Recognition of an HPt domain-containing protein by a nanobody

An arginine, offering both a charged tip and a long hydrocarbon stem, marks a helical and partly hydrophobic site on the target, an HPt domain-containing protein from Flavobacteriales. The binder is a nanobody of 126 residues. All structures and binding outcomes here are computed, and none has been measured.

Target sequence: MDKHYDLTYLHQVFHGQEAKVRRIVALFVARAEVLDRQMMSCIRQSRLFDLHPVATTLSAGVRMLGLTSLESLVQDIERCSKERVDMHRLPALVSQLHGSLNAVCQSMSQDLARS

Starting nanobody: QVQLVESGGGLVQAGGSLRLSCAVSGRTSSINAMGWFRQAPGKEREFVATINVEFDITLYADSVKGRFTISRDTAKNMVFLQMNSLKIEDTALYYCAVSRGDVFFLGLSPGEYDYWGQGTQVTVSS

Backbone model:
Amino acid sequence: MDKHYDLTYLHQVFHGQEAKVRRIVALFVARAEVLDRQMMSCIRQSRLFDLHPVATTLSAGVRMLGLTSLESLVQDIERCSKERVDMHRLPALVSQLHGSLNAVCQSMSQDLARS
Amino acid sequence: QVQLVESGGGLVQAGGSLRLSCAVSGRTSSINAMGWFRQAPGKEREFVATINVEFDITLYADSVKGRFTISRDTAKNMVFLQMNSLKIEDTALYYCAVSRGDVFFLGLSPGEYDYWGQGTQVTVSS
Repeated sequence: MDKHYDLTYLHQVFHGQEAKVRRIVALFVARAEVLDRQMMSCIRQSRLFDLHPVATTLSAGVRMLGLTSLESLVQDIERCSKERVDMHRLPALVSQLHGSLNAVCQSMSQDLARS
Repeated sequence: QVQLVESGGGLVQAGGSLRLSCAVSGRTSSINAMGWFRQAPGKEREFVATINVEFDITLYADSVKGRFTISRDTAKNMVFLQMNSLKIEDTALYYCAVSRGDVFFLGLSPGEYDYWGQGTQVTVSS
């Protein structure tokens, strides 16, 4: 698939109400930016345990939009921060997520502008 | 501040029914999502059902679709979970949760909710 995301679930849930689907995509872009900044702040301040609730919230959006390229990355952040294992990996995982999430959100924003 | 108190849990035989209630008090004017989650011993807290007011949608976990119904009484600030055709695997501590303000996504994740009750135990026996 050339796209980074999949709207099939949202179209099913909203019965083809395109305006609501578009609004949710826009909301994801805005909220994902907030979650990204929160995770980067957690890393900068060495608040690694605070990553878990943020990652769990992002995981919901990742599944909602079929962001398969991000799934394992978010799951790794979730697991490491929740189970407190391999926590030395978290700065790199969050940095990698930042880049990937930014690319997906740019694609979504471009698609919203064409409509 | 929002306070939530669940009730209606108990012991029931498989195939039976229970109705859970959640009384919501405090600053309730900004609640945009209300949901039920459950946690069995040794497992993660999992999504059961949610009413997302912002998007005017009700969602259920696949494992409970057709058996459970979430509803609310806005005038009384109550949220309900009608549970029919109960199975042994439905045994868990059930939590009511609400989000004040914007819900990040659809309300399927615990992280999207600001306030939680203490839970009510549901035990389904064979």

Numbering runs sequentially along each chain and follows no antibody scheme. The arginine, target Arg31, initially forms a salt bridge with binder Asp102 and lies against binder Phe104 and Phe105, all in the CDR3 loop. In CDR2, binder Phe55 rests on target Phe14, Arg23, Ile24 and Leu27. Each candidate is made from the best design so far, called the reference, and compared with it.

1. The first candidate combines L59V and F104E. Binder Leu59, in CDR2, rests on target Val13, and binder Phe104 on target Arg31, Leu35 and Thr57. Our model suggests that the pair leaves recognition about the same, so the reference stays. Val59 grazes target Tyr9 and Val13, while Glu104 lies against target Leu27 and forms a salt bridge with Arg31. The new charge pair may offset lost hydrophobic contact, but the two effects cannot be separated.

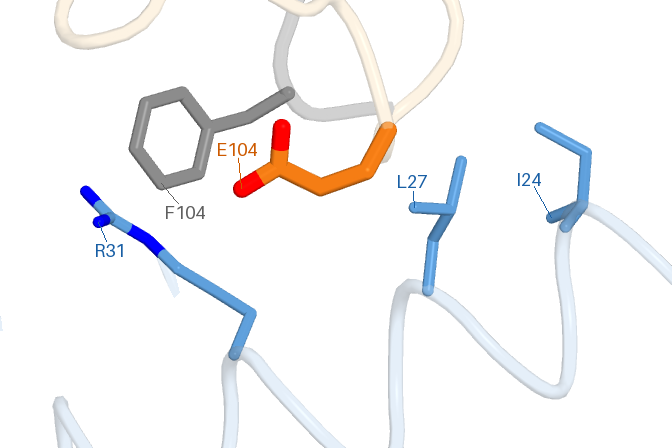
F104E near target Ile24, Leu27 and Arg31, with the old binder laid onto the new pose, the old side chain gray, the new one orange and target residues blue. Here and below, any dashes link polar atoms that lie close in one sampled model; only those that persist from model to model count as bonds in the text.

2. F105Y adds a hydroxyl to a CDR3 ring that sits among target Phe28, Arg31, Leu35, Thr57, Ala60, Gly61 and Met64. The predicted binding verdict is strongly unfavorable. No reliable pose emerges, but this largely nonpolar pocket plausibly lacks both room and a hydrogen-bond partner for the hydroxyl.

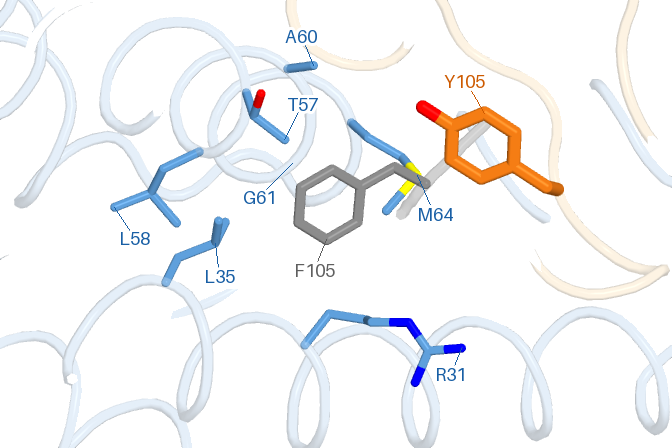
F105Y laid onto the earlier pose, among target residues including Arg31, Thr57, Gly61 and Met64.

3. V103G and P110E both alter CDR3, where Val103 brushes target Leu27 and binder Pro110 makes no lasting contact. The candidate is computed to underperform the reference, and its placement is uncertain. Adding glycine and removing proline could each loosen the loop, though neither swap is tested alone.

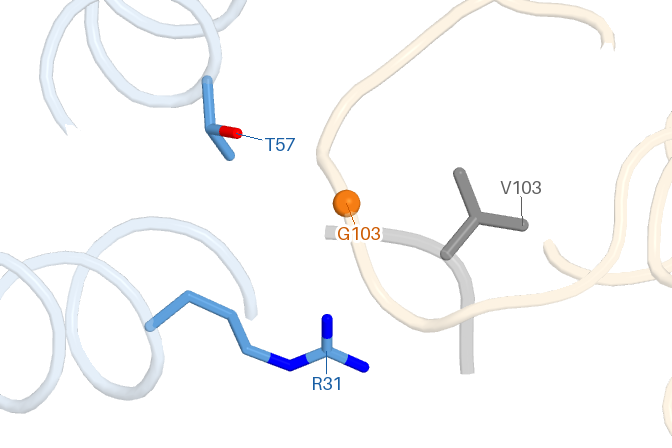
V103G, shown with target Arg31 and Thr57.

4. D56T removes a negative charge from CDR2, where Asp56 just reaches target Lys20. The variant is predicted to bind less avidly than the reference. It yields no dependable pose, so weaker attraction to the lysine is only a possible explanation.

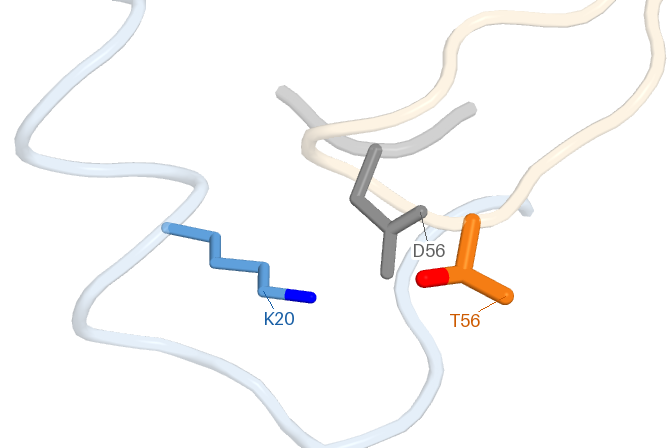
D56T beside target Lys20.

5. I57V shortens a CDR2 side chain resting on target Val13 and Phe14, while F104V removes the CDR3 ring lying on target Arg31, Leu35 and Thr57. The computed comparison comes out better, and both swaps enter the reference. Val57 keeps the same partners, and Val104 settles against target Leu27, Phe28 and Arg31. Binder Phe55 gains a backbone hydrogen bond to target Lys20, as binder Glu54 loses one to target Arg23. Smaller side chains may seat the loops more comfortably, but the credit belongs to the pair.

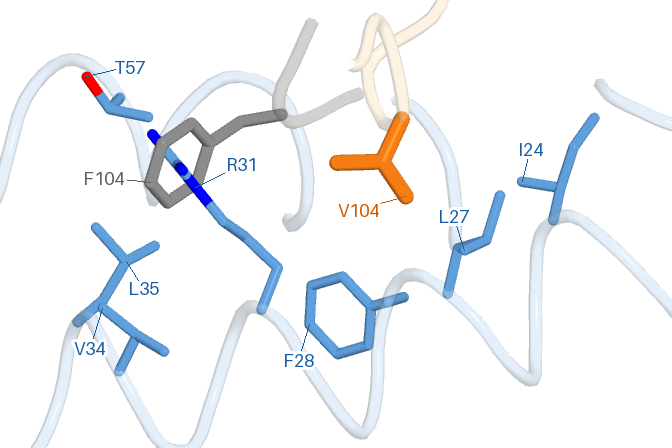
F104V among target residues including Leu27, Phe28, Arg31 and Leu35.

6. F105G strips away the binder ring that spans the target pocket from Phe28 to Met64. Should it be adopted, the target is expected to be held more weakly. Gly105 only skims target Ala60 and Met64, the pose shifts, and binder framework residue Glu44 loses its salt bridge to target Lys82. Binder Glu54 finds new contacts, including a bridge to target Arg31, which apparently cannot repay the emptied pocket.

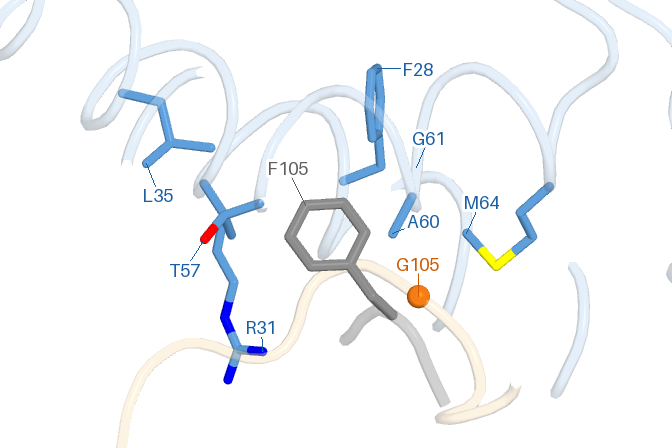
F105G among target residues including Phe28, Arg31, Ala60 and Met64.

7. L106F enlarges a CDR3 leucine nestled against target Phe14, Ile24 and Met64. Our model suggests that the swap severely hinders recognition. The complex cannot be placed with confidence. Since both side chains are hydrophobic, shape is the likely difficulty: a broad, rigid ring may not fit where a branched chain does.

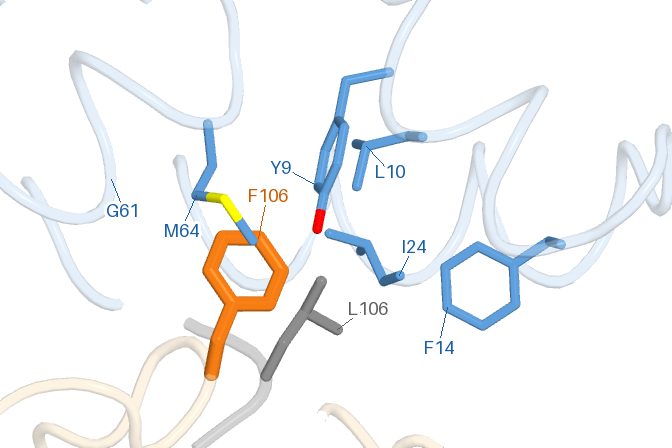
L106F with target Tyr9, Leu10, Phe14, Ile24, Gly61 and Met64.

8. F105H puts an imidazole in place of the binder's phenyl ring over target Gly61 and its neighbors. Here the computed verdict on binding is strongly unfavorable, with no trustworthy pose. Histidine is aromatic but smaller and more polar. Taken with tyrosine and glycine, it suggests that the pocket selects for both the size and the nonpolar character of phenylalanine.

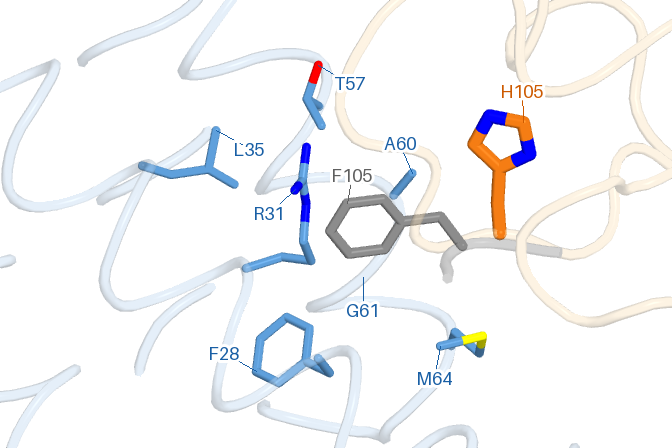
F105H among target residues including Phe28, Thr57, Gly61 and Met64.

9. E54W replaces a CDR2 glutamate that lies along target Arg23 and forms a salt bridge with it. In the prediction, this candidate falls far below the reference. Its pose is unresolved, and the result alone cannot distinguish the loss of charge from the arrival of a bulky indole.

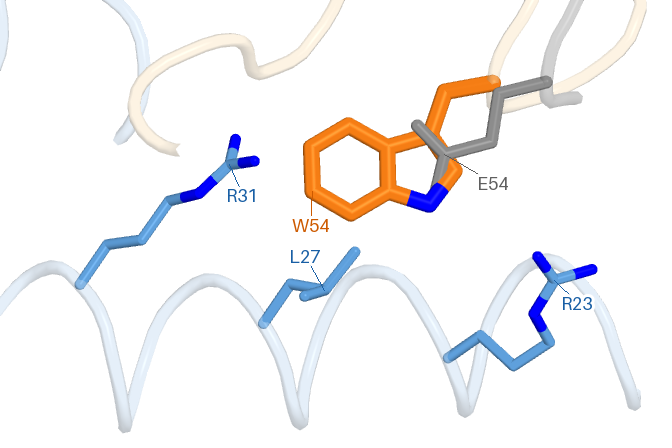
E54W near target Arg23, Leu27 and Arg31.

10. L59V, now alone, shortens the CDR2 leucine resting on target Val13. The variant is expected to bind far less avidly than the reference. Val59 makes only glancing contact with target Tyr9 and Val13, and binder Val57 also loses its hold on that target valine. Leucine's reach seems useful, although the same swap was tolerated alongside F104E in the starting design.

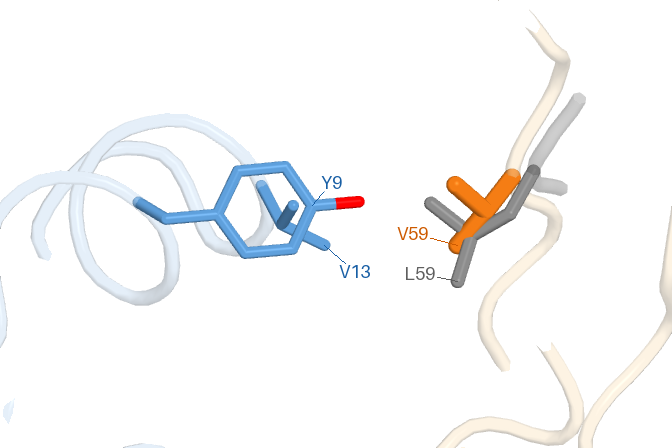
L59V beside target Tyr9 and Val13.

11. E54Q turns the CDR2 carboxylate paired with target Arg23 into a neutral amide of similar size. Against the reference the modelled result is better, and the swap is carried forward. Gln54 gives up the salt bridge and only lightly touches target Arg23 and Leu27. Elsewhere, binder Glu44 no longer sits close to the like charge of target Glu78, though the contacts do not clearly explain the gain. The bridge appears dispensable, which points to bulk or shape as tryptophan's problem.

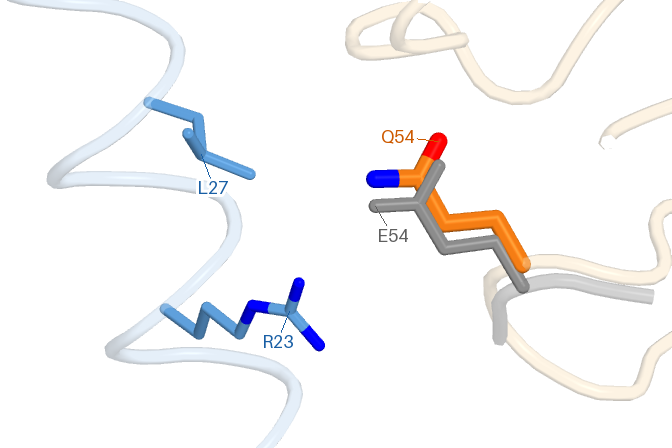
E54Q beside target Arg23 and Leu27.

12. D56T returns in the reference containing Gln54, with binder Asp56 still at the fringe of target Lys20. With this swap, the target is predicted to be held about equally tightly, and the reference is unchanged. Thr56 keeps the faint contact, and binder Glu44 again approaches target Glu78. Compared with candidate 4, this suggests that the cost of a peripheral swap depends on the surrounding sequence.

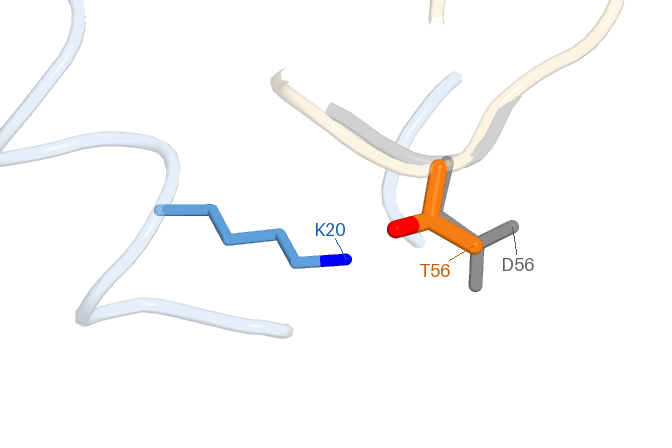
D56T, shown with target Lys20.

13. V103I adds a carbon to a CDR3 residue that now has no stable contact with the target. Our model suggests that it hinders recognition. Ile103 finds no partner either, although binder Leu106 gains contact with target Leu10. The contacts leave this loss unexplained.

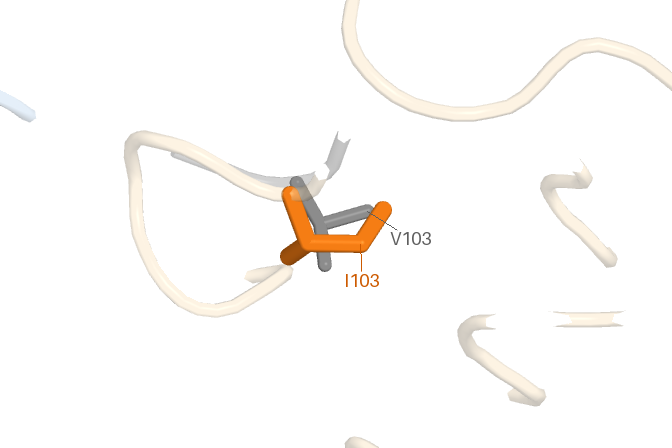
V103I, with no target residue near enough to be drawn.

14. S109I exchanges a small polar CDR3 residue, loosely touching target Thr56, Thr57 and Ala60, for a branched hydrocarbon. The predicted binding verdict is strongly favorable, and the candidate becomes the reference. Ile109 sits firmly on target Thr57 and Ala60, probably burying their methyl groups as serine could not. Binder Leu106 also gains target Tyr9, while binder Leu59 eases off target Val13 and binder Phe105 off target Leu35.

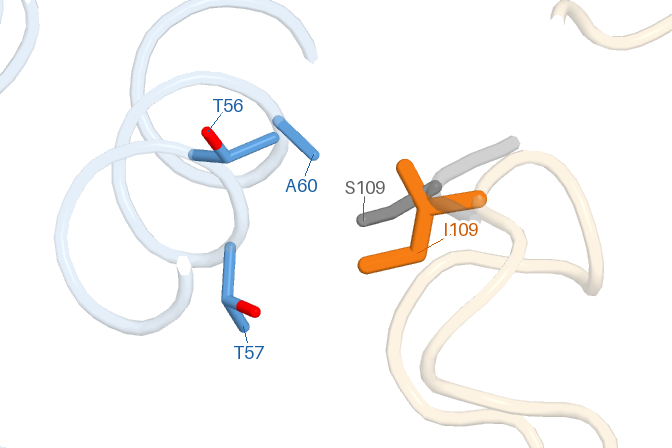
S109I with target Thr56, Thr57 and Ala60.

15. F105G is tried with Ile109 present, removing the ring that contacts target Phe28, Arg31, Thr57, Ala60, Gly61 and Met64. The candidate is computed to underperform the reference by a wide margin. Glycine scarcely reaches the pocket, and the bridge from binder Glu44 to target Lys82 breaks again. Binder Phe55 and Val104 also lose contact with target Arg23 and Leu27, respectively, suggesting that the ring steadies the wider interface.

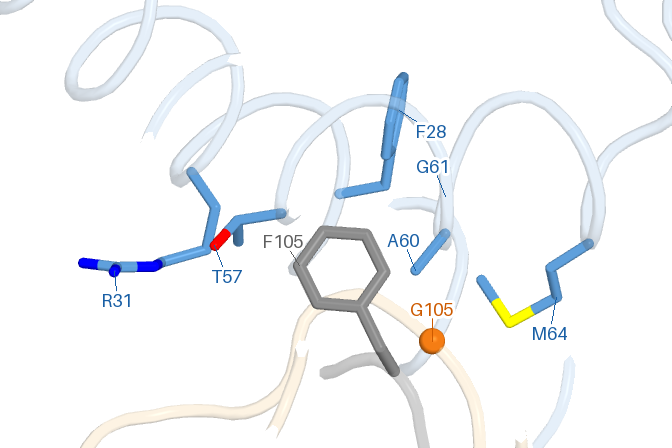
F105G with target Phe28, Arg31, Thr57, Ala60, Gly61 and Met64.

16. L59V now shortens a CDR2 leucine that only brushes target Val13. The variant is predicted to bind less avidly than the reference. Val59 grazes target Tyr9 and Val13, and binder Val57 regains its contact with the latter. That contact was lost in candidate 10, so it cannot account for both setbacks, and the basis of the preference for leucine remains unclear.

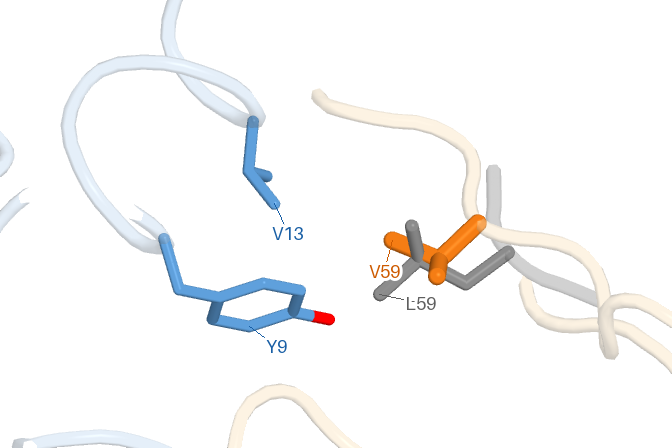
L59V, shown with target Tyr9 and Val13.

17. D102E lengthens a CDR3 aspartate now lying on target Leu27, and I109E puts a charge where isoleucine covers target Thr57 and Ala60. The computed comparison with the reference comes out worse. Glu102 keeps the same partner, while Glu109 retains target Ala60, loses Thr57 and forms a salt bridge with target Arg63. A charge pair may be worth less here than hydrophobic cover, but either swap could contribute.

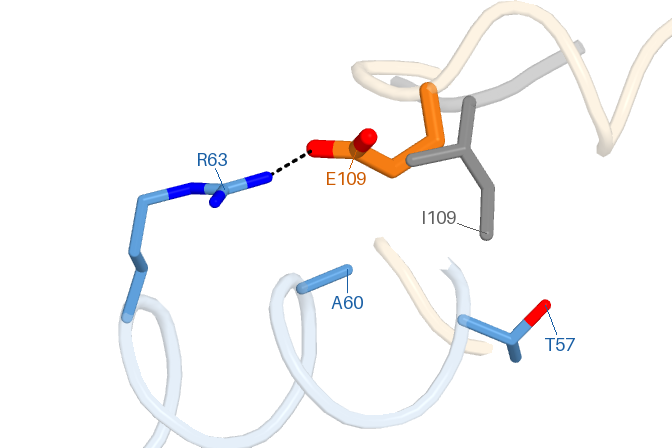
I109E with target Thr57, Ala60 and Arg63.

The best design overall is candidate 14, carrying E54Q, I57V, F104V and S109I. Its interface is modelled with confidence, and it is predicted to bind far better than the starting nanobody.

Final nanobody: QVQLVESGGGLVQAGGSLRLSCAVSGRTSSINAMGWFRQAPGKEREFVATINVQFDVTLYADSVKGRFTISRDTAKNMVFLQMNSLKIEDTALYYCAVSRGDVVFLGLIPGEYDYWGQGTQVTVSS

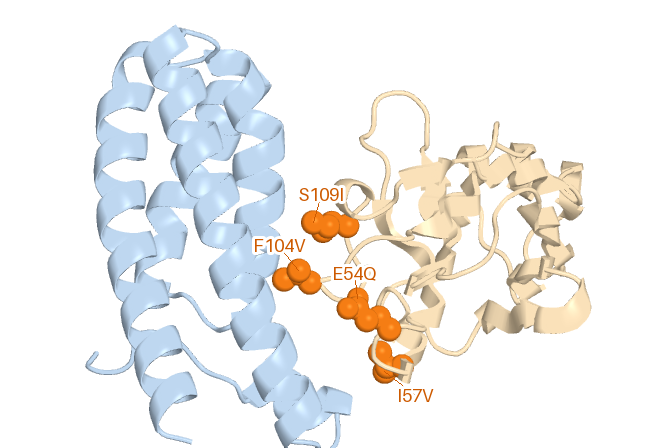
The whole final complex, with the target pale blue, the binder pale orange and side chains that differ from the start as orange spheres.

The predictions favor a closely fitted hydrophobic CDR3. Binder Phe105 fills the pocket around target Gly61, binder Leu106 meets target Tyr9, Phe14, Ile24 and Met64, and binder Ile109 covers target Thr57 and Ala60. Compact valines at binder positions 57 and 104 are favored as a pair, with neutral glutamine at 54, leucine at 59 and valine at 103. Binder Phe55 and the salt bridge from binder Glu44 to target Lys82 also contribute contacts, though no swap tests them.

The predictions disfavor removing the ring at binder position 105 or making it polar, placing bulky aromatics at 54 or 106, and shortening Leu59. On this surface they appear to reward well-fitted nonpolar contact more reliably than added salt bridges.